Designing a minibinder against a DnaB-like N-terminal domain

The binder covers a largely helical surface of a DNA helicase DnaB-like N-terminal domain-containing protein from Corynebacterium. Aromatic rings and prolines lie there among charged and polar side chains, and the site extends onto neighbouring loops. All structures and binding outcomes here come from computation, and none from experiment.

Target sequence, possibly one domain of the protein: MPSITTFNARHVLAALMAAPHDFSSSAVKRLQANDFPNWIHQTIFKALEETLNSSTSEGGALLVQVHAHLLETGHLKDTDNGLRAELAELANIKGQPEMFASLSKILISARWRNEAKDYAERILQHIDSSETDLIAALAGLETVRQHYVRAYPFHPAASHLTPPVALPKQSTETRKEGQVGA

Starting design, a 73-residue minibinder: MKAMLKEELFEIAEELAGHVNFYEFKYLYEKMGGKRDLSALYAQFKADHAEEGYTEQEAVYYFVLYVFELENA

Here is the predicted structure of the unmutated complex.
């Protein structure tokens, strides 16, 4: 059974393939390849993004073009790397575009947490290094903050986001959007 | 199914704030049985609020709330 994040990643890709082209071509701009948890899904996402930029295909035709792109770029030469198996799985599952936003939010949130973890590990690695090396490691904080903003664009914590003027008070948003360390 | 549509619109605004673009919202709205021409409404909404300086995410968020109000009327 795939992990929750791997399951979500597979269904994000399936949703993009099942959706109308105007949905998918705009939706991929909100994601990055590194939001996906493994190399296979990252590679398929890059191919999907490229295909959506050059074609208006949808559904099965889109998947065929993604497969062709991966073949043309040499990714399918190694039949043991798992790409063919995952493409076959994507062909066999029913994509649900209505789930895309919630599933992609999970990927983006996981990405932010992974970036925060990597930053913390880098700080610990350099805590006893020269001041120059430690200061260079601290520069990574901005990357963590940028991914936080992707995960929680309307979070009221910290002064970087102003609540919308016309927004009704939403107590659950303050609590349920997953405050970042605030 | 007006009651179900209102509840789904509230959930989109509450839980997916900033994680839905216009075309994703349009798809969800139509899937839930919404009948309004969201493309025309969104174009007018952006024109009416041009001076607010909304980011794309803010514009969509406030538009979802606007549609929620229309469905409650």
């Amino acid at each position: 059974m795939p992990s929750i994040t791997t399951f979500n990643a597979r269904h994000v890709l399936a949703a993009l393939m099942a959706a109308p082209h105007d949905f998918s071509s705009s939706a991929v701009k909100r994601l990055q390849a590194n939001d996906f948890p493994n190399w296979i899904h990252q590679t398929i996402f890059k191919a999907l993004e490229e295909t959506l930029n050059s074609s208006t295909s949808e559904g099965g035709a889109l998947l065929v073009q993604v497969h062709a792109h991966l073949l043309e770029t040499g990714h399918l030469k190694d039949t043991d790397n798992g790409l063919r198996a995952e493409l076959a799985e994507l062909a066999n599952i029913k994509g649900q575009p209505e789930m895309f936003a919630s599933l992609s939010k999970i990927l983006i949130s996981a990405r932010w947490r992974n970036e925060a973890k990597d930053y913390a590990e880098r700080i610990l690695q350099h805590i006893d290094s020269s001041e120059t090396d430690l200061i260079a490691a601290l520069a990574g904080l901005e990357t963590v903050r940028q991914h936080y903003v992707r995960a929680y664009p309307f979070h009221p914590a910290a002064s970087h986001l102003t609540p919308p003027v016309a927004l009704p008070k939403q107590s659950t948003e303050t609590r349920k959007e997953g405050q970042v360390g605030a | 199914m007006k009651a179900m549509l209102k509840e789904e619109l509230f959930e989109i605004a509450e839980e997916l704030a900033g994680h839905v673009n216009f075309y994703e919202f349009k798809y969800l709205y139509e899937k839930m049985g919404g009948k309004r021409d969201l493309s025309a409404l969104y174009a007018q909404f952006k024109a009416d609020h041009a001076e607010e300086g909304y980011t794309e995410q803010e514009a969509v968020y406030y538009f979802v709330l606007y549609v929620f109000e229309l469905e409650n009327a």

At the start, the binder's helix 3 lies against target Phe23, Pro97, Glu98 and Phe100. Its helix 2 and the following loop reach target Ser26, Arg30, Lys105 and Ala151, while helices 2 and 5 both meet target loop residue Phe154. Each round makes one or more replacements in the best design so far and is compared with it.

Round 1 makes Glu15Asp/Ala17Trp in helix 2 and is predicted to bind far worse. Glu15 has a backbone hydrogen bond to target Lys105, whereas Asp15 holds no steady contact. Trp17 rests on target Phe154 as the alanine does, but the binder shifts and its Glu24 leaves target Ala27. The bulky indole may be hard to accommodate, although either replacement could be responsible.

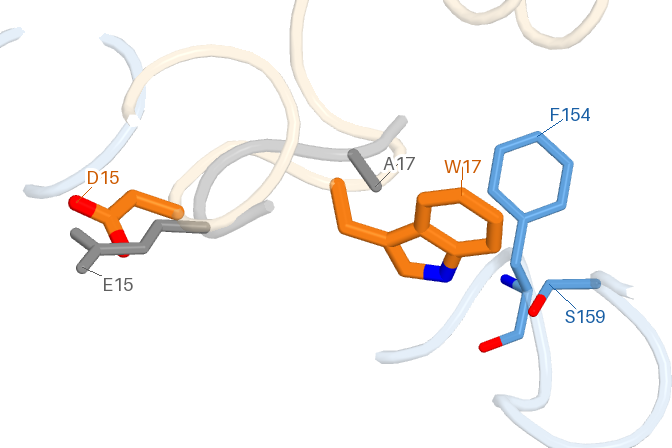
Ala17Trp and Glu15Asp near target Phe154 and Ser159, with the old binder laid onto the new pose; in the close-ups, old side chains are gray, new ones orange and target residues blue. Only one of the repeated predictions is pictured each time, with dashes for its possible hydrogen bonds; some don't hold up in repeat predictions, and the text doesn't count them.

Round 2, His19Gln in the loop after helix 2, comes out behind in the prediction. The histidine lies against target Lys105, Ala151 and Pro153 and hydrogen-bonds to the Ala151 backbone. Glutamine keeps the Lys105 contact and a backbone hydrogen bond to target Arg30, but loses Ala151 and Pro153, and contacts elsewhere fall away as the binder moves. A flat, polar ring seems to fit here better than a flexible amide.

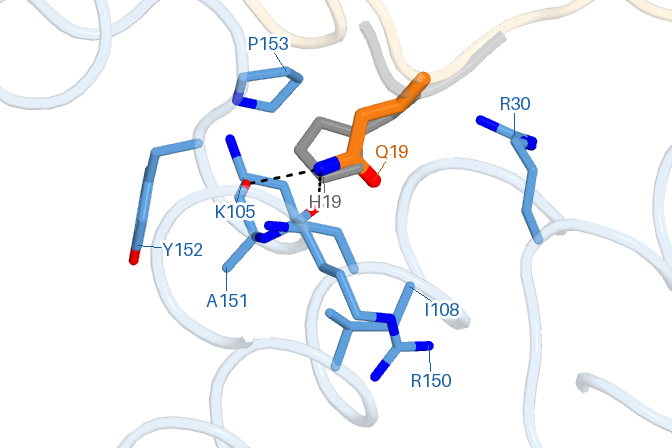
His19Gln among target Arg30, Lys105, Ala151 and Pro153.

Round 3 tries Lys31Asn in helix 3, which is predicted to impair binding severely. The lysine only grazes target Glu98, yet the variant has no reliable pose. Removing a positive charge near that glutamate may matter, as may asparagine's poor helix propensity; so faint a contact does not itself explain the result.

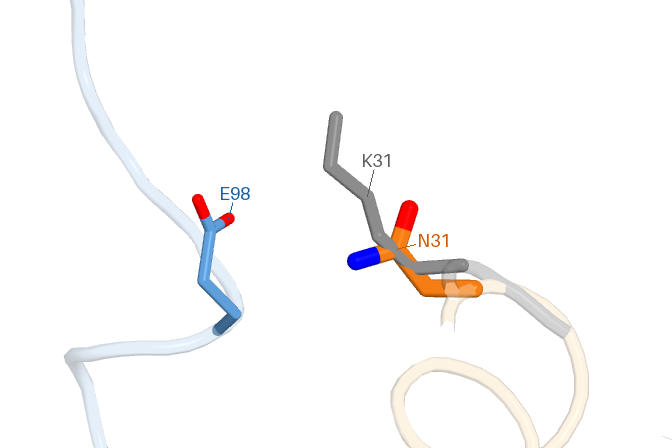
Lys31Asn beside target Glu98.

Round 4 combines Glu8Tyr/Ala13Pro/Gly18Ala/Tyr54Phe and is far inferior by the score. Of the original residues, only Gly18 approaches the target, brushing Pro153 and Phe154. The variant cannot be placed with confidence. Proline lacks the backbone NH that helices use for hydrogen bonding and could distort helix 2, but the four effects are not separated.

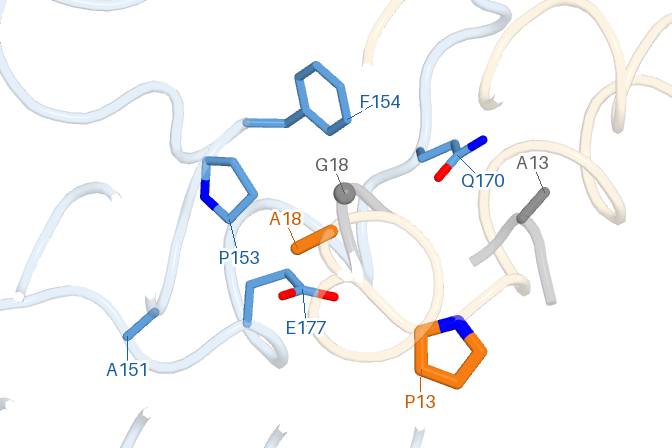
Gly18Ala and Ala13Pro near target Pro153 and Phe154, with the variant laid onto the earlier design's pose.

In round 5, Lys31Arg leaves predicted binding about the same. Arginine turns the lysine's faint touch on target Glu98 into packing and a salt bridge, with a shift in pose. An exposed salt bridge often does little more than repay the cost of shedding water. Together with the asparagine result, this suggests that a long, positive side chain suits the position. Lys31 stays.

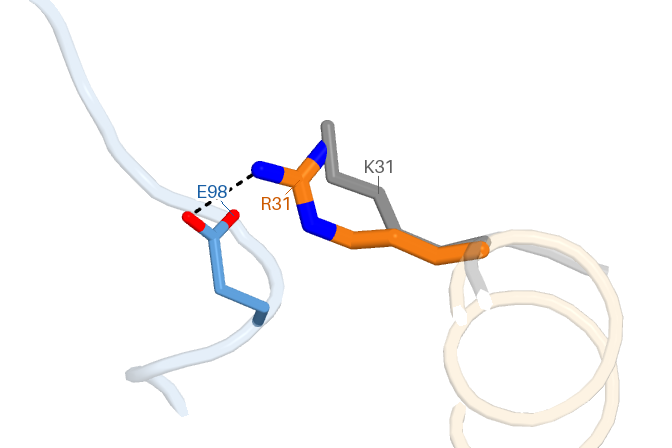
Lys31Arg beside target Glu98.

Round 6 introduces Glu24Arg/Tyr61Asp/Tyr62Phe/Leu65Phe and falls far behind in the prediction. Glu24, in helix 3, forms a salt bridge with target Arg30 and lies against target Phe23, Ala27 and Phe100. In helix 5, Tyr61 covers target Phe154 and Pro164, Tyr62 also meets Pro164, and Leu65 skims target Leu167. No dependable pose emerges for the variant. Reversing the charge opposite Arg30 and exchanging a packing ring for aspartate are both plausible causes.

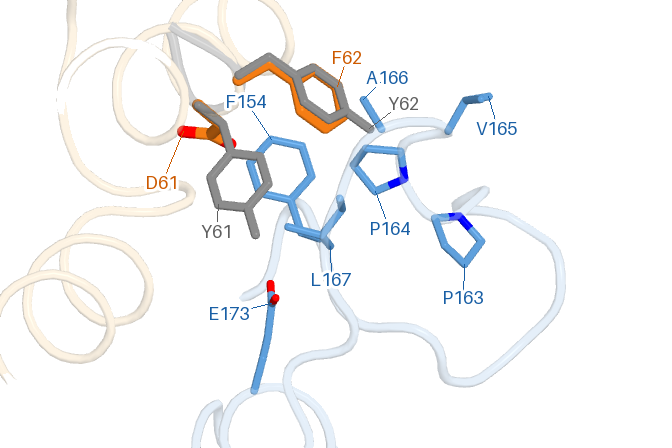
Tyr62Phe and Tyr61Asp near target Phe154, Pro163 and Pro164, with the variant laid onto the earlier design's pose.

Round 7, Leu28Phe/Tyr62Phe, is predicted to weaken binding. Leu28 in helix 3 sits against target Glu98, but the larger phenylalanine finds no lasting contact. Position 62, without its hydroxyl, moves from target Pro164 to Pro163, and binder Glu24 loses target Ala27. A rigid ring at 28 may fit poorly, though it is not tested alone.

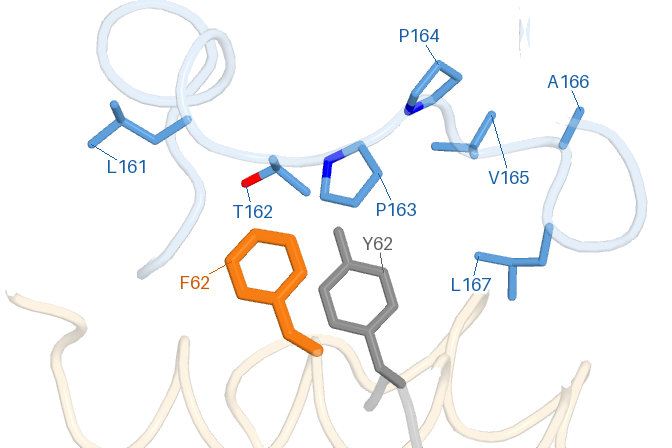
Tyr62Phe beside target Pro163 and Pro164.

With Glu24Ile/Tyr62Met, round 8 is inferior by the score. Isoleucine cannot pair with target Arg30, and it also loses the glutamate's packing on target Phe23, Ala27 and Phe100. The binder adopts a different pose, with Met62 on target Phe7 and Met99, away from Pro164. Glu24 may help set the binder's orientation, but the second replacement leaves that uncertain.

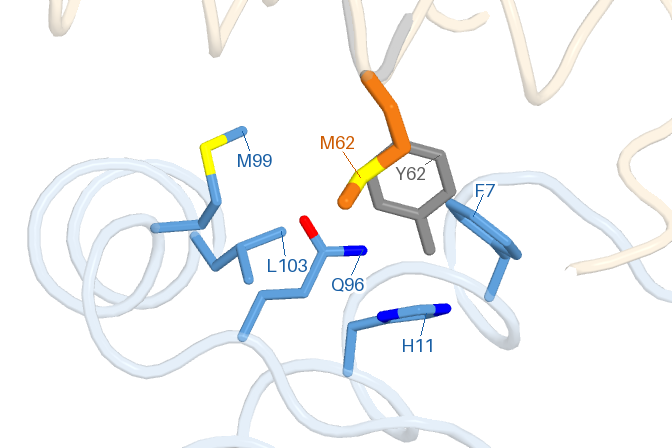
Tyr62Met near target Phe7 and Met99, with the old binder laid onto the new pose.

Round 9 makes Tyr23Ile in helix 3 and is predicted to bind better. The tyrosine lies on target Asp22 and Ser26; isoleucine keeps Asp22 and trades Ser26 for target Phe23. A compact hydrocarbon side chain against that aromatic ring probably makes a better nonpolar fit. As the binder shifts, its Gln57 gains target Pro153 and its Tyr62 leaves target Pro164. This becomes the best design so far.

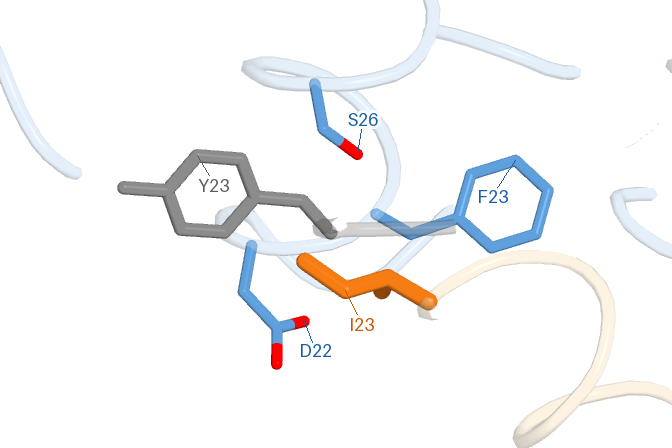
Tyr23Ile with target Asp22, Phe23 and Ser26.

Round 10, Glu69Asp in helix 5, comes out about level in the prediction. Neither residue has a steady contact with the target, and the charge is conserved, which may be why shortening the side chain matters little despite a shift in pose. Glu69 is retained.

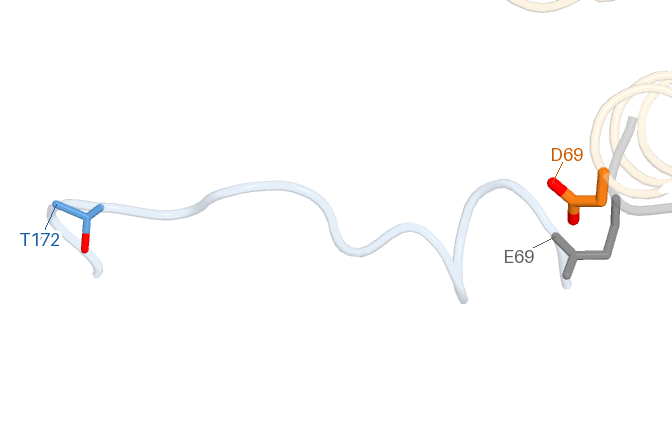
Glu69Asp near target Thr172.

Round 11 tries Asn21Tyr/Tyr66Asn and is predicted to bind much worse. Asn21, in the loop before helix 3, hydrogen-bonds to target Ser26; tyrosine instead leans on Ser26 and target Arg30 without that bond. In helix 5, Asn66 loses the tyrosine's contact with target Gln170, and binder Gln57 leaves target Pro153. Added bulk may be a poor substitute for a well-placed polar group at 21, though the loss at 66 could also count.

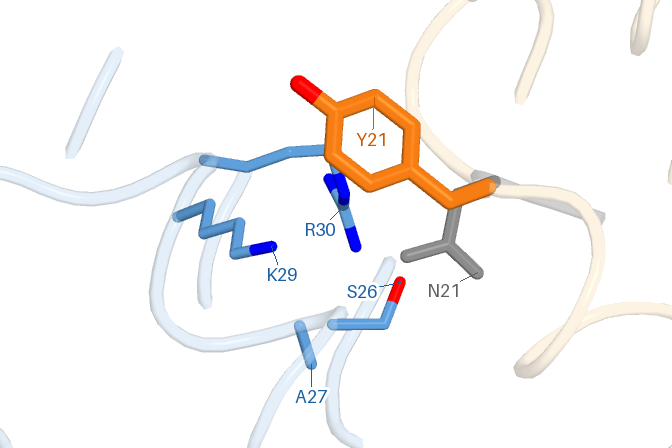
Asn21Tyr near target Ser26 and Arg30.

In round 12, Gly18Ala alone is far inferior by the score. Like glycine, the alanine in helix 2 scarcely reaches target Pro153 and Phe154. The binder moves, however: its Leu16 leaves target Ala101 and Ser102, and its Glu15 exchanges the backbone hydrogen bond to target Lys105 for a salt bridge. In this sequence, the added methyl group appears to unsettle helix 2 without gaining useful packing.

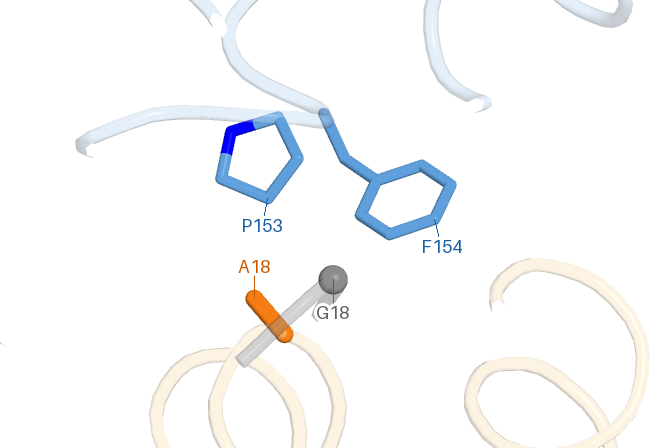
Gly18Ala beside target Pro153 and Phe154.

Round 13, Phe68Met in helix 5, is predicted to weaken binding greatly. Neither side chain keeps a contact with the target, and the shifted binder even gains a hydrogen bond from its Asn21 to the backbone of target Ser26. The contacts do not explain the loss; the ring may support the binder's own fold.

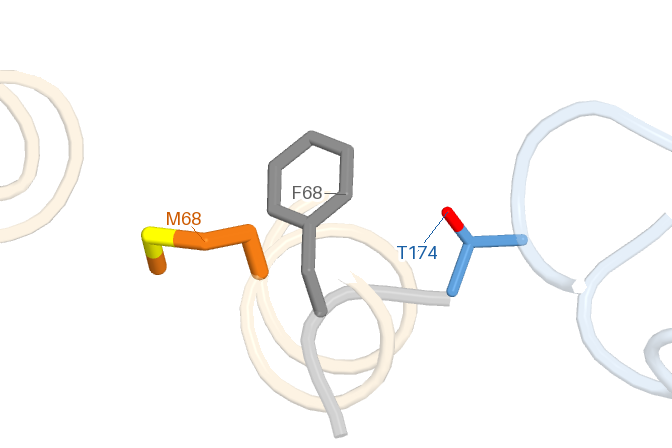
Phe68Met near target Thr174.

Round 14 pairs Phe10Trp/Glu58Lys and comes out far behind in the prediction. Loop position 10 has no steady target contact with either ring, and position 58 in helix 5 lies on target Phe154 with either charge. The pose shifts, but these contacts offer no explanation, and the larger ring cannot be separated from the charge reversal.

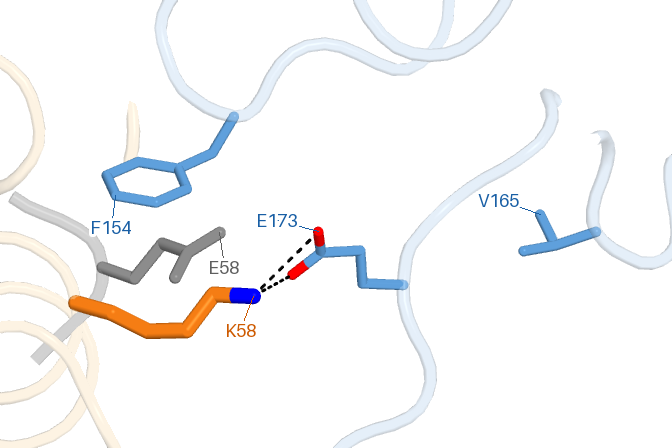
Glu58Lys near target Phe154, Val165 and Glu173.

Round 15 makes Glu8Tyr/Leu28Met and is predicted to improve binding. In helix 1, Tyr8 just reaches target Glu98, where the glutamate has no steady contact. Met28 keeps the leucine's contact with Glu98, and binder Lys31 now settles against it too, while binder Glu24 and Gln57 lose target Ala27 and Pro153, respectively. Removing a negative charge near Glu98 could help, as could methionine's flexibility. Neither is isolated, and both are carried forward.

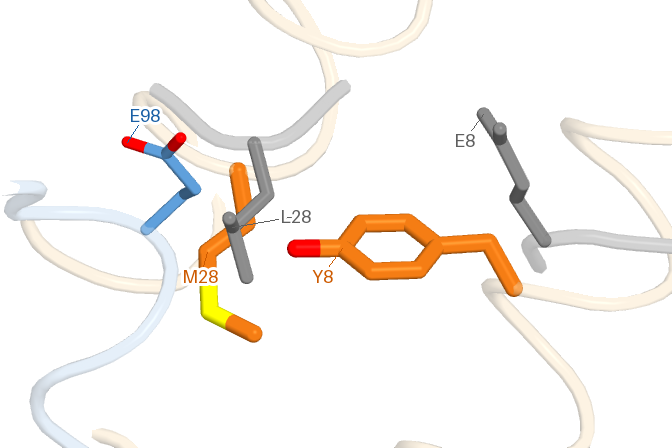
Leu28Met and Glu8Tyr around target Glu98.

Round 16 applies Gly18Ala to this new sequence and is predicted to impair binding heavily. This time the alanine does pack against target Pro153 and Phe154. However, neighbouring binder Ala17 loses Phe154 and binder Lys31 loses target Glu98, although binder Glu24 regains target Ala27. The new packing seems to come at the expense of the fit elsewhere.

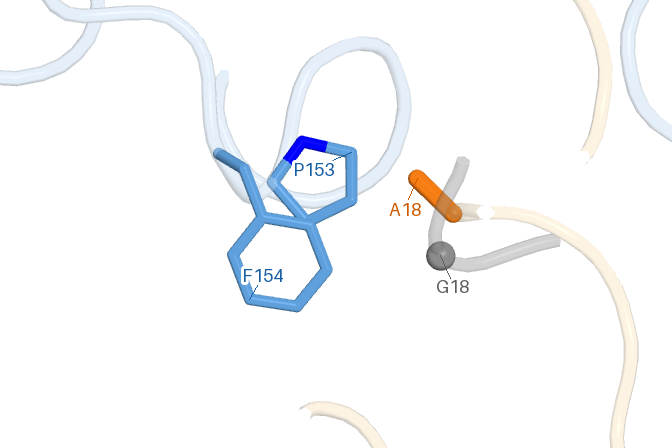
Gly18Ala with target Pro153 and Phe154.

In round 17, Leu9Asn is predicted to bind far worse. Neither residue at this loop position holds a target contact, but binder Glu15 loses its backbone hydrogen bond to target Lys105 and binder Ala17 leaves target Phe154, while binder Glu24 regains target Ala27. The effect looks indirect: the nonpolar leucine may help position helix 2.

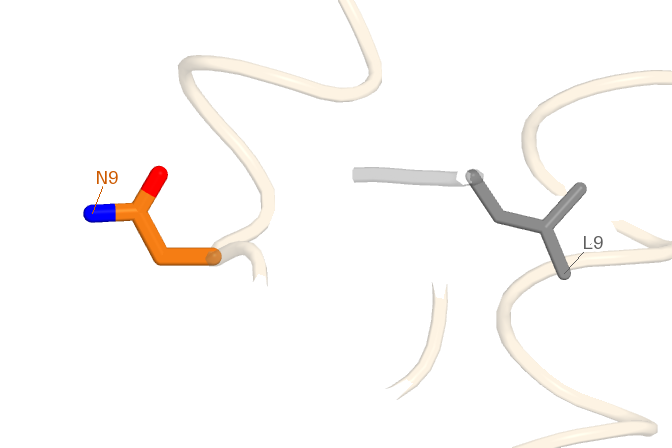
Leu9Asn, with the old binder laid onto the new pose and no target residue close enough to be drawn.

Round 18 combines Ile12Ser/Gly18Ala/Asp48Glu/Ala59Ser and is superior by the score. Positions 12, 48 and 59, in a loop, helix 4 and helix 5, have no steady target contact before or after. Ala18 packs against target Pro153 and Phe154. In the shifted pose, binder Tyr8 lies on target Glu98 and makes a backbone hydrogen bond to target Ser102, and binder Leu9 reaches target Met99. Binder Leu16 gives up target Ala101 and Ser102, and binder Glu15 loses its backbone bond to target Lys105. Since Gly18Ala alone is predicted to harm this same parent, one or more of its companions must change the balance, perhaps Ser12 by letting the loop rearrange. All four are kept.

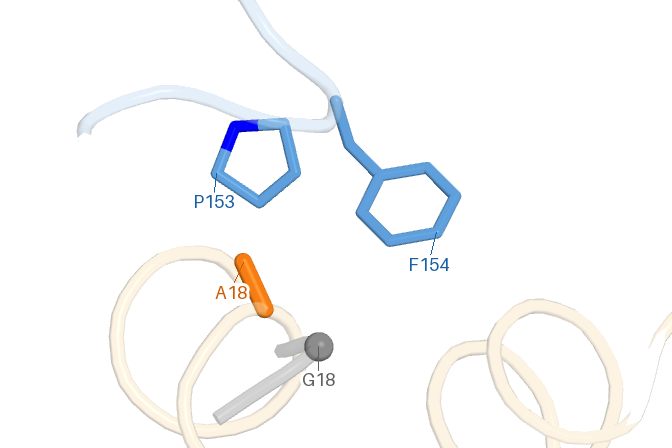
Gly18Ala against target Pro153 and Phe154.

The round 18 design is the best overall. It carries Glu8Tyr/Ile12Ser/Gly18Ala/Tyr23Ile/Leu28Met/Asp48Glu/Ala59Ser, has a confidently modelled interface and is predicted to bind far better than the starting design.

Final sequence: MKAMLKEYLFESAEELAAHVNFIEFKYMYEKMGGKRDLSALYAQFKAEHAEEGYTEQESVYYFVLYVFELENA

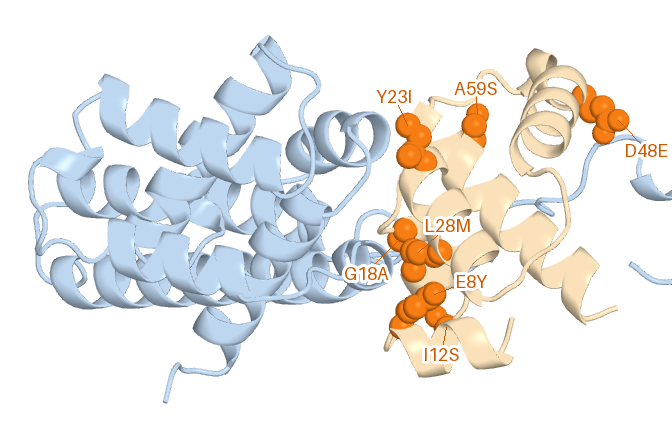
The whole final complex, with the target pale blue, the binder pale orange and the side chains that differ from the start shown as orange spheres.

The predictions favor a binder that surrounds target Phe23 with a compact nonpolar residue such as Ile23, the ring of Tyr27 and the side chain of Glu24, which also pairs with target Arg30. Beside these, they favor histidine at 19, hydrogen-bonded to the target Ala151 backbone, and probably a small polar residue such as Asn21 facing target Ser26. The support is most direct for Ile23 and His19, whose positions are changed alone; Tyr27 is never varied.

Around target Glu98, the favored designs offer Tyr8, an aliphatic side chain such as Met28 and a long positive one at 31, where lysine and arginine are about equal. In the final model, binder Leu9 and Phe10 extend the nonpolar cover over target Met99, Ala101 and Ser102, and binder Glu15 forms a salt bridge with target Lys105. Target Phe154 is covered by binder Ala18, Gln57, Glu58 and Tyr61.

The predictions argue against glutamine at 19, asparagine at 9 or 31, methionine at 68 and alanine at 18 without accompanying changes. Less certainly, since these come in combinations, they disfavor losing the acid at 24, adding large rings at 17, 21 or 28, and putting proline in helix 2. Residues with no target contact deserve care too, because replacing them can sharply alter predicted binding.